# Reading a nanobody interface on an acyl carrier protein

An aspartate on a helix of the Nocardia acyl carrier protein marks the site studied here. In the starting model, it forms a hydrogen bond with a tyrosine from CDR3, the third binding loop of a 113-residue nanobody. All the structures and binding effects that follow are computed, and none is measured.

Target sequence: MTVLTSDSLKEIMQVVAHDPELAFDDNFLDTEFGEYDFDSLAVLELVTRIQKQCNLTIPDDVLEKLATPRDLLDYVSQQVGVSKK

Starting nanobody: EVQLVESGGGVVQPGGSLRLSCVASRINVSYRLMAWYRQTPGNQRDWLATITPNGKLEYADSVKGRFTVSRDNAKNTVYLQMNSLRPEDTALYYCRDEIYGYWGQGTLVTVSS

The predicted pose of the binder on its target:
Amino acid sequence: MTVLTSDSLKEIMQVVAHDPELAFDDNFLDTEFGEYDFDSLAVLELVTRIQKQCNLTIPDDVLEKLATPRDLLDYVSQQVGVSKK
Amino acid sequence: EVQLVESGGGVVQPGGSLRLSCVASRINVSYRLMAWYRQTPGNQRDWLATITPNGKLEYADSVKGRFTVSRDNAKNTVYLQMNSLRPEDTALYYCRDEIYGYWGQGTLVTVSS
């Protein structure tokens, strides 16, 4: 399984936003996805890509509670445990 | 706030050894993807080594066989043992929490004859 990192999450967000110049600042981890203009469809695409990349499933009830990059990084790192490339 | 504090840098002769330490606060290094990087003036930071939560070790080709990364979970510390040091190893050395992107302040290693 592949771990999700802040760097890889930013790359995926740029892909989903169709904006390779999407900028991130020091508040990245705690800035809600909606503040990046990610609507529910964009968040769903983001999560779908992460599920494929990390070979995991994020339940819908958990997905509803993932408001920030930190929430997502916390969840994924906890689920994949310890093994990464 | 998460803090990573590197120490152990200094001046050493070619062929010498140093052990760098990275003490973490507010995170548990035993469950983190931790890495060492170095940077020379005017260049980007170069990845050197990674220790995974499972204890798997990975190294850049430039340091493989000379550098060893390890972890002491009781002290919440990650180490970089550097052997057979060369002048080109002179750099500012950083540890990093790869998941969240936290950096330490760096510790300077100078290898000179």

Numbering runs sequentially along each chain rather than by an antibody scheme, and mutations are always in the binder. At the start, binder Tyr100 lies against target Leu29, Leu73 and that aspartate, Asp74. Binder Tyr102 meets target Leu29 and Arg70, binder Arg96 forms a salt bridge with target Asp7, and CDR2 reaches the target's C-terminal tail.

## The binding loops and target Ser6

The first candidate is N54I+I99T, and its predicted effect on binding is strongly negative. In the starting design, CDR2 residue Asn54 shares a backbone hydrogen bond with target Val82 and rests on target Ser83, while CDR3 residue Ile99 bonds to the backbone of target Ser6. The variant cannot be placed reliably on the target, so neither mutation can be singled out.

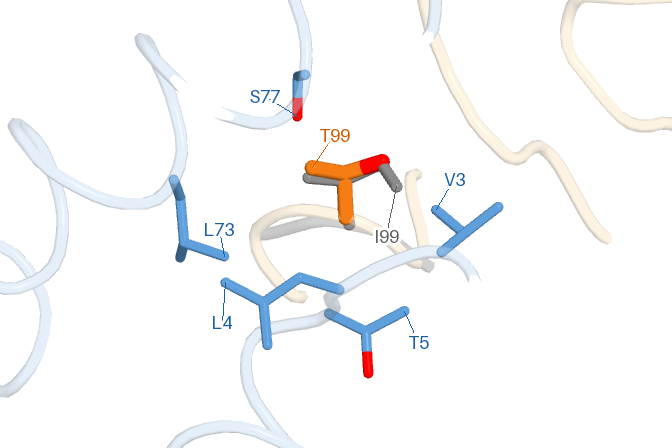
I99T near target Val3, Leu4, Thr5, Leu73 and Ser77, with the old side chain gray, the new one orange and target residues blue. The close-ups each come from a single predicted structure, whose polar contacts are dashed; a bond that most other predictions lack is treated as absent in the text.

For R32H+I99T, again made from the start, the computed binding call is a gain. In CDR1, Arg32 has no stable partner, whereas His32 grazes target Asp74. Thr99, smaller and more polar than isoleucine, keeps the backbone bond to target Ser6.

The whole pose also shifts. Binder Tyr31 meets target Gln78, binder Leu33 meets target Val3, and binder Pro53 moves from target Val82 to Val80, while binder Tyr102 loses its hydrogen bond to target Arg70. The gain may come from this reseating, and both mutations are carried forward. Since I99T is tolerated here, N54I becomes the likelier cause of the previous loss.

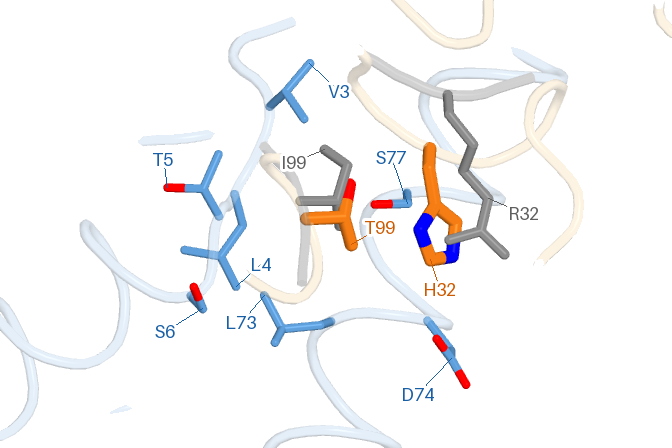
R32H+I99T with target Val3, Ser6, Leu73, Asp74 and Ser77.

In the Y31W+T99L variant, modelled recognition of the target is poorer. Trp31 stays against target Gln78 and adds a hydrogen bond, involving backbone, with target Ser77. Leu99 keeps the bond to target Ser6 and reaches target Leu73 and Ser77. However, binder Leu33 and Pro53 lose their respective contacts with target Val3 and Val80. The larger side chains seem to gain local contact at a cost elsewhere, and neither is kept.

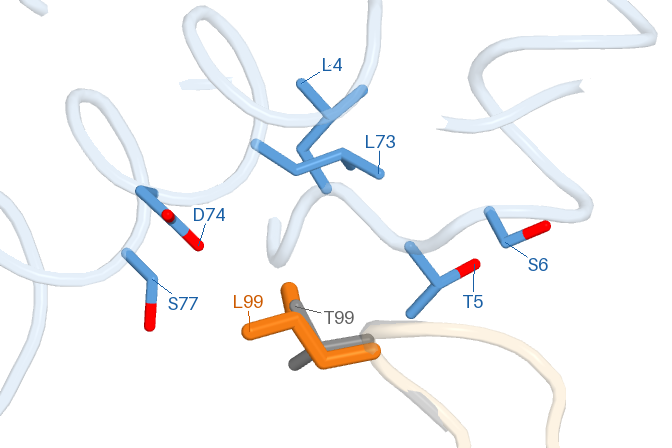
T99L among target Leu4, Thr5, Ser6, Leu73, Asp74 and Ser77.

The expected effect of E98Q+T99A on binding is sharply negative. In CDR3, Glu98 sits near target Asp7, so removing its charge might relieve repulsion, while alanine strips position 99 of its branched side chain. No dependable complex emerges to show which change is costly.

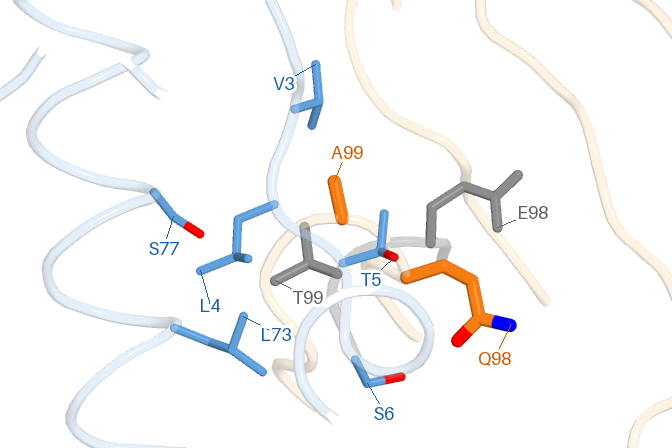
E98Q+T99A beside target Val3, Thr5, Ser6, Leu73 and Ser77.

The predicted call for T99I+G101D is a large loss. In the best design so far, still R32H+I99T, Thr99 bonds to target Ser6 and Gly101 just brushes it. The variant has no trustworthy placement. Because isoleucine at 99 is compatible with the starting pose, suspicion falls on Asp101, which adds bulk and negative charge to a loop already near target Asp7.

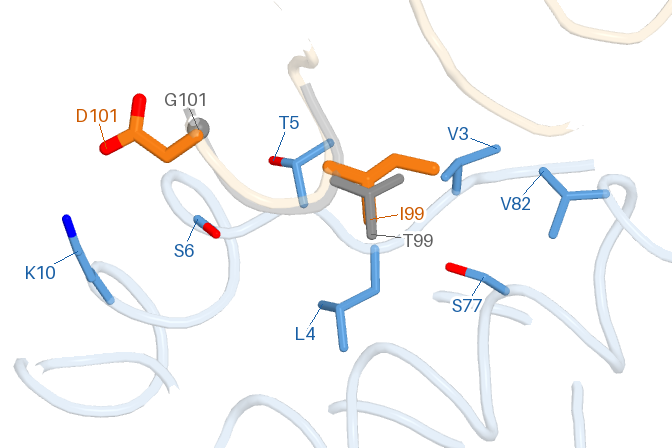
T99I+G101D with target Thr5, Ser6, Lys10, Ser77 and Val82.

## Around target Leu29, Arg70 and Asp74

With N54T+Y100I, computed recognition is far poorer. Before the change, Asn54 rests on target Val80, and Tyr100 lies against target Leu29, Arg70 and Asp74, hydrogen bonding to both charged residues. Isoleucine has neither a flat ring nor a hydroxyl, which may explain why the model finds no settled pose, although Thr54 could contribute.

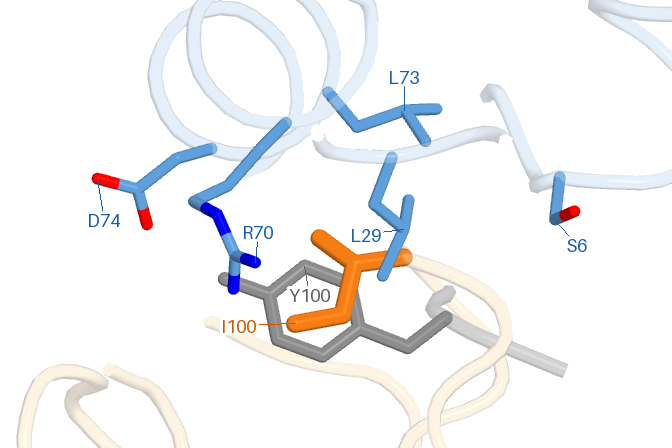
Y100I among target Ser6, Leu29, Arg70, Leu73 and Asp74.

Y100L+G101E has a strongly negative predicted effect on binding. Leucine cannot reproduce the side-chain hydrogen bonding of Tyr100, and glutamate puts an acid where Gly101 approaches target Ser6. Either could account for the lack of a reliable complex, and both are dropped.

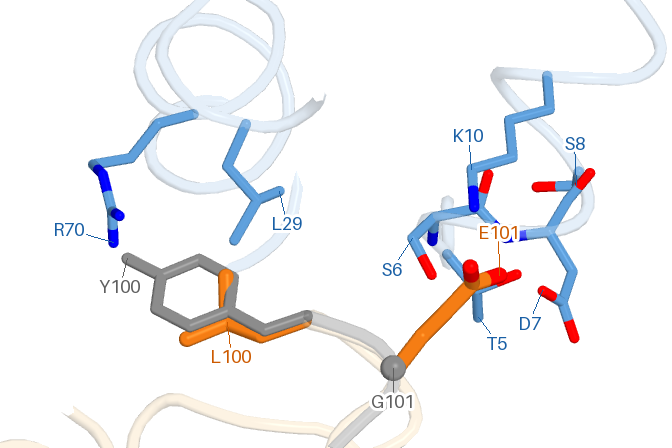
Y100L+G101E laid onto the earlier design's pose, near target Ser6, Asp7, Lys10, Leu29 and Arg70.

## The CDR1 and CDR2 side

The modelled binding call for Y31F+T52A is a gain. Tyr31 leans on target Gln78, whereas Phe31, without the hydroxyl, instead has a backbone-mediated hydrogen bond with target Ser77. In CDR2, Thr52 has no lasting contact, and Ala52 lightly touches target Val3. Binder Pro53 now also meets that valine, and binder Glu98 gains a backbone bond to target Ser6. Trimming these side chains may let the loops settle closer, though their contributions cannot be separated. Both join the best design so far.

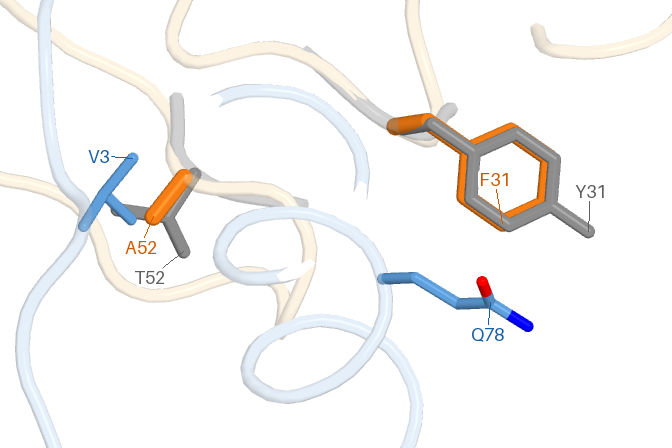
Y31F+T52A with target Val3 and Gln78.

In the S30R+F31L variant, predicted recognition is better. Neither serine nor arginine at CDR1 position 30 holds a steady contact, and Leu31 only skims target Ser77, without the hydrogen bond seen for Phe31. The contacts do not explain this improvement. Both mutations are carried forward.

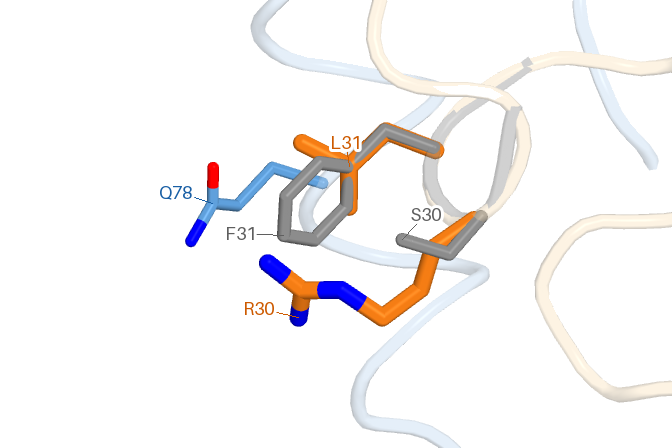
S30R+F31L near target Gln78.

The computed effect of P53W+N54W on binding is severely negative. Pro53 normally fits against target Val3 and Val80, and Asn54 against target Val80 and Lys85. With two tryptophans, no convincing pose remains. Their rings may be too large for this spot, and losing proline may also loosen the CDR2 turn.

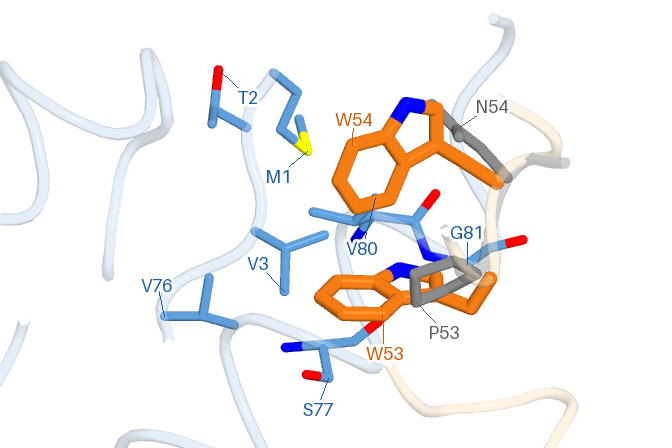
P53W+N54W laid onto the earlier design's pose, near target Met1, Val3, Val76, Val80 and Gly81.

For P53W+N54T, the predicted call is a large loss. The same contacts with target Val3, Val80 and Lys85 are at stake, and a smaller residue at 54 does not restore a reliable pose. Trp53 is the shared suspect, but both candidates also remove Asn54, so its role is not isolated.

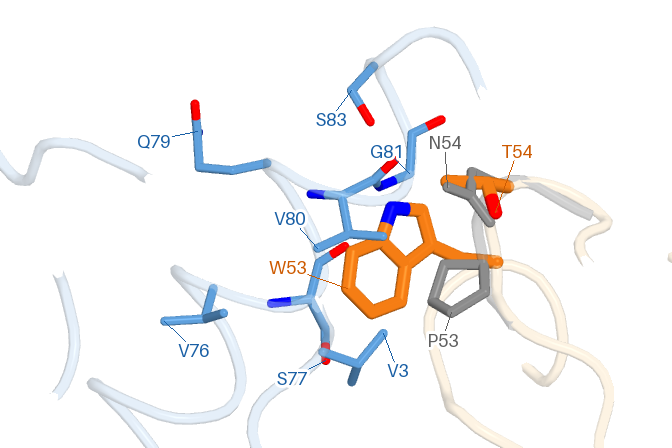
P53W+N54T laid onto the earlier design's pose, near target Val3, Ser77, Val80 and Ser83.

## CDR3 and the edge of CDR2

With G55D+Y102F, modelled recognition is essentially intact. Gly55 in CDR2 has a glancing contact with target Lys85, and Asp55 forms no stable contact despite its complementary charge. Phe102 lies against target Leu29 just as Tyr102 does, suggesting that the ring suffices at this CDR3 position. With no clear gain, the pair is not adopted.

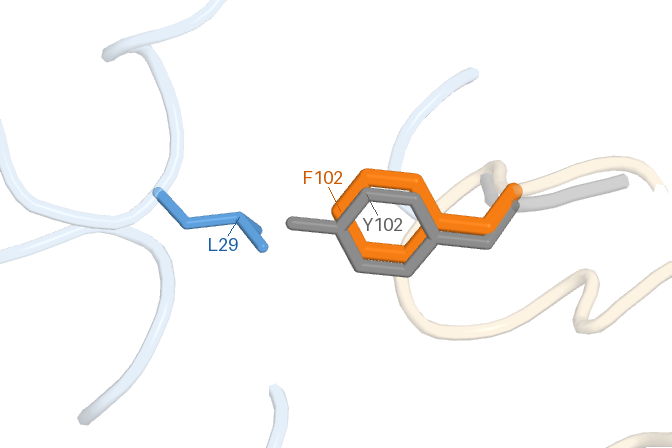
Y102F beside target Leu29.

The expected effect of N54S+T99P on binding is strongly negative. Serine shortens the side chain that meets target Val80 and Lys85. Proline removes the backbone NH at 99 and restricts the loop where Thr99 pairs with target Ser6. Disrupted backbone pairing is a plausible cause, but there is no dependable structure to confirm it.

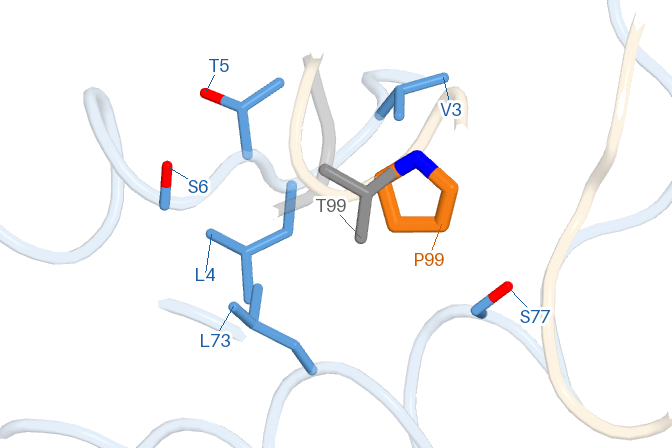
T99P with target Val3, Leu4, Thr5, Ser6, Leu73 and Ser77.

The computed call for K56Y+Y100L is a heavy loss. Lys56 in CDR2 only grazes target Lys85. Tyr100, by contrast, now has a backbone hydrogen bond with target Ser6 in addition to its contacts with target Leu29, Arg70 and Asp74. Both candidates containing Leu100 lack a credible pose, which points toward the missing tyrosine.

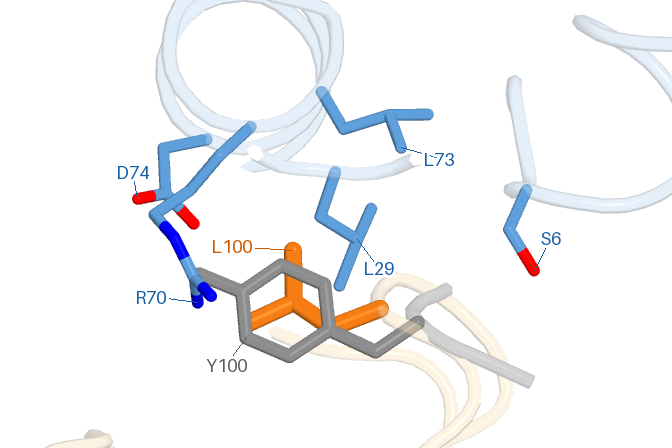
Y100L among target Ser6, Leu29, Arg70, Leu73 and Asp74.

In the G55D+Y100D variant, predicted recognition is much poorer, and the placement is uncertain. G55D is tolerated alongside Y102F, so Asp100 is the likelier cause. It could in principle pair with target Arg70, but it gives up the ring that covers target Leu29 and brings a like charge toward target Asp74.

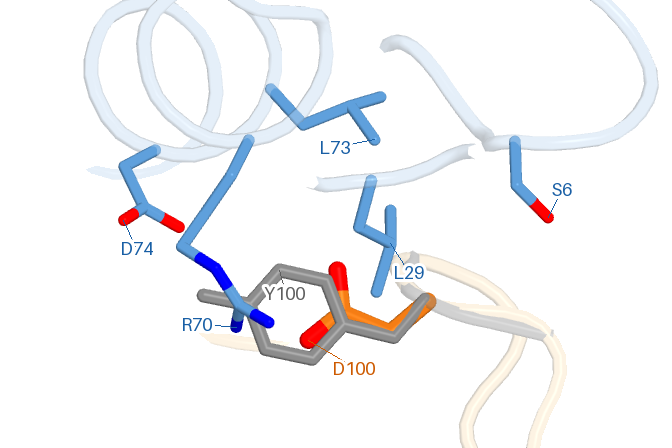
Y100D laid onto the earlier design's pose, with target Ser6, Leu29, Arg70, Leu73 and Asp74.

R96L+T99S has a sharply negative modelled effect on binding. Leucine cannot make the salt bridge from CDR3 residue Arg96 to target Asp7, and serine removes a methyl group from the residue paired with target Ser6. No reliable complex results. Losing the positive charge may matter particularly because binder Glu98 lies near the same aspartate, though Ser99 may share the responsibility.

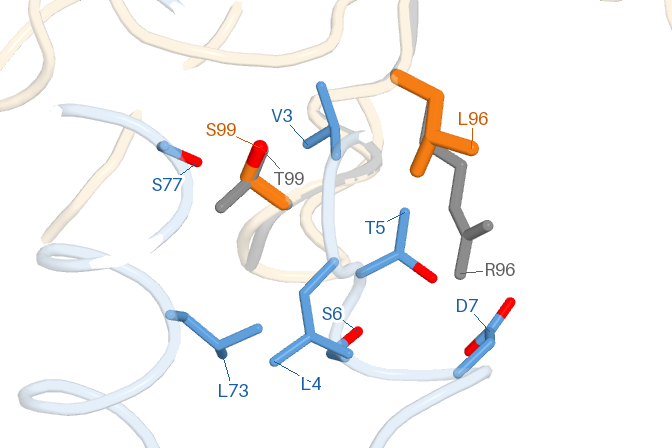
R96L+T99S laid onto the earlier design's pose, near target Thr5, Ser6, Asp7, Leu73 and Ser77.

The predicted binding call for G55R+Y100F is a large loss. Phenylalanine keeps the ring of Tyr100 but lacks the hydroxyl suited to target Arg70 and Asp74. Arginine replaces a flexible glycine and brings positive charge toward target Lys85. With two changes and no settled pose, the importance of the hydroxyl remains an inference.

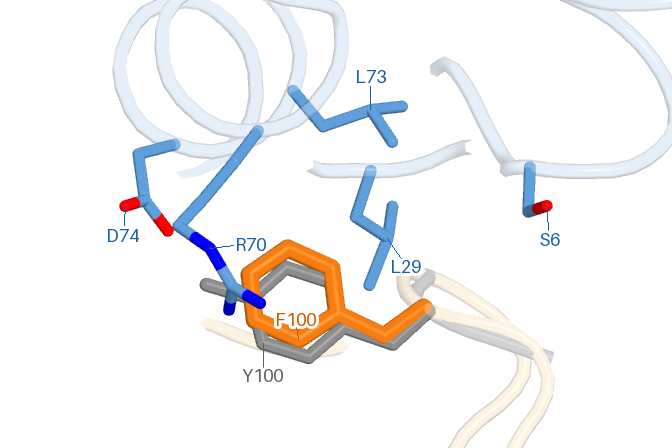
Y100F among target Ser6, Leu29, Arg70, Leu73 and Asp74.

## The whole interface

The best design overall is the S30R+F31L candidate, which differs from the start by S30R+Y31L+R32H+T52A+I99T. It is predicted to bind far better than the starting nanobody, and its interface is modelled with confidence.

Final sequence: EVQLVESGGGVVQPGGSLRLSCVASRINVRLHLMAWYRQTPGNQRDWLATIAPNGKLEYADSVKGRFTVSRDNAKNTVYLQMNSLRPEDTALYYCRDETYGYWGQGTLVTVSS

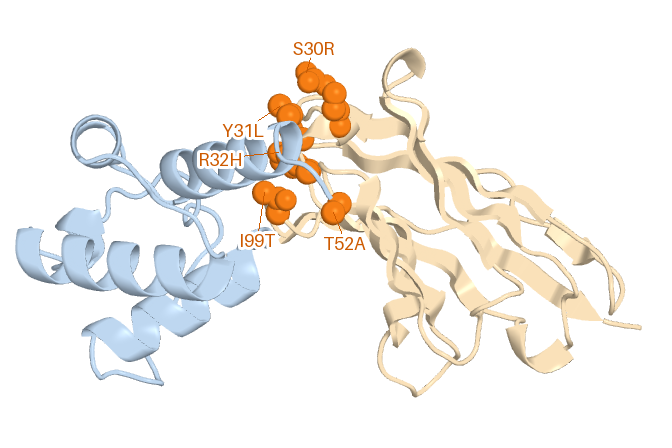
The final complex, with the target pale blue, the binder pale orange and side chains that differ from the start as orange spheres.

The predictions favor a binder anchored by CDR3. Tyrosine at 100 supplies a ring against target Leu29 and hydrogen bonds to target Arg70 and Asp74, and arginine at 96 pairs with target Asp7. Binder residues 98 to 101 engage target Ser6 through backbone hydrogen bonds, with threonine at 99 and glycine at 101 in the preferred design. At binder position 102, either tyrosine or phenylalanine appears to serve.

On the other side, the models favor compact hydrophobic contacts from binder Leu33 and Pro53 to target Val3, with binder Pro53 and Asn54 against target Val80. Arg30, Leu31, His32 and Ala52 accompany the binder's predicted gains while making little or no direct contact.

The changes to avoid, bearing in mind that each is tested only in a pair, are replacing binder Tyr100, Arg96 or Asn54, putting tryptophan at 53, proline at 99 or an acid at 101, and adding bulk that draws the binder away from target Val3 and Val80.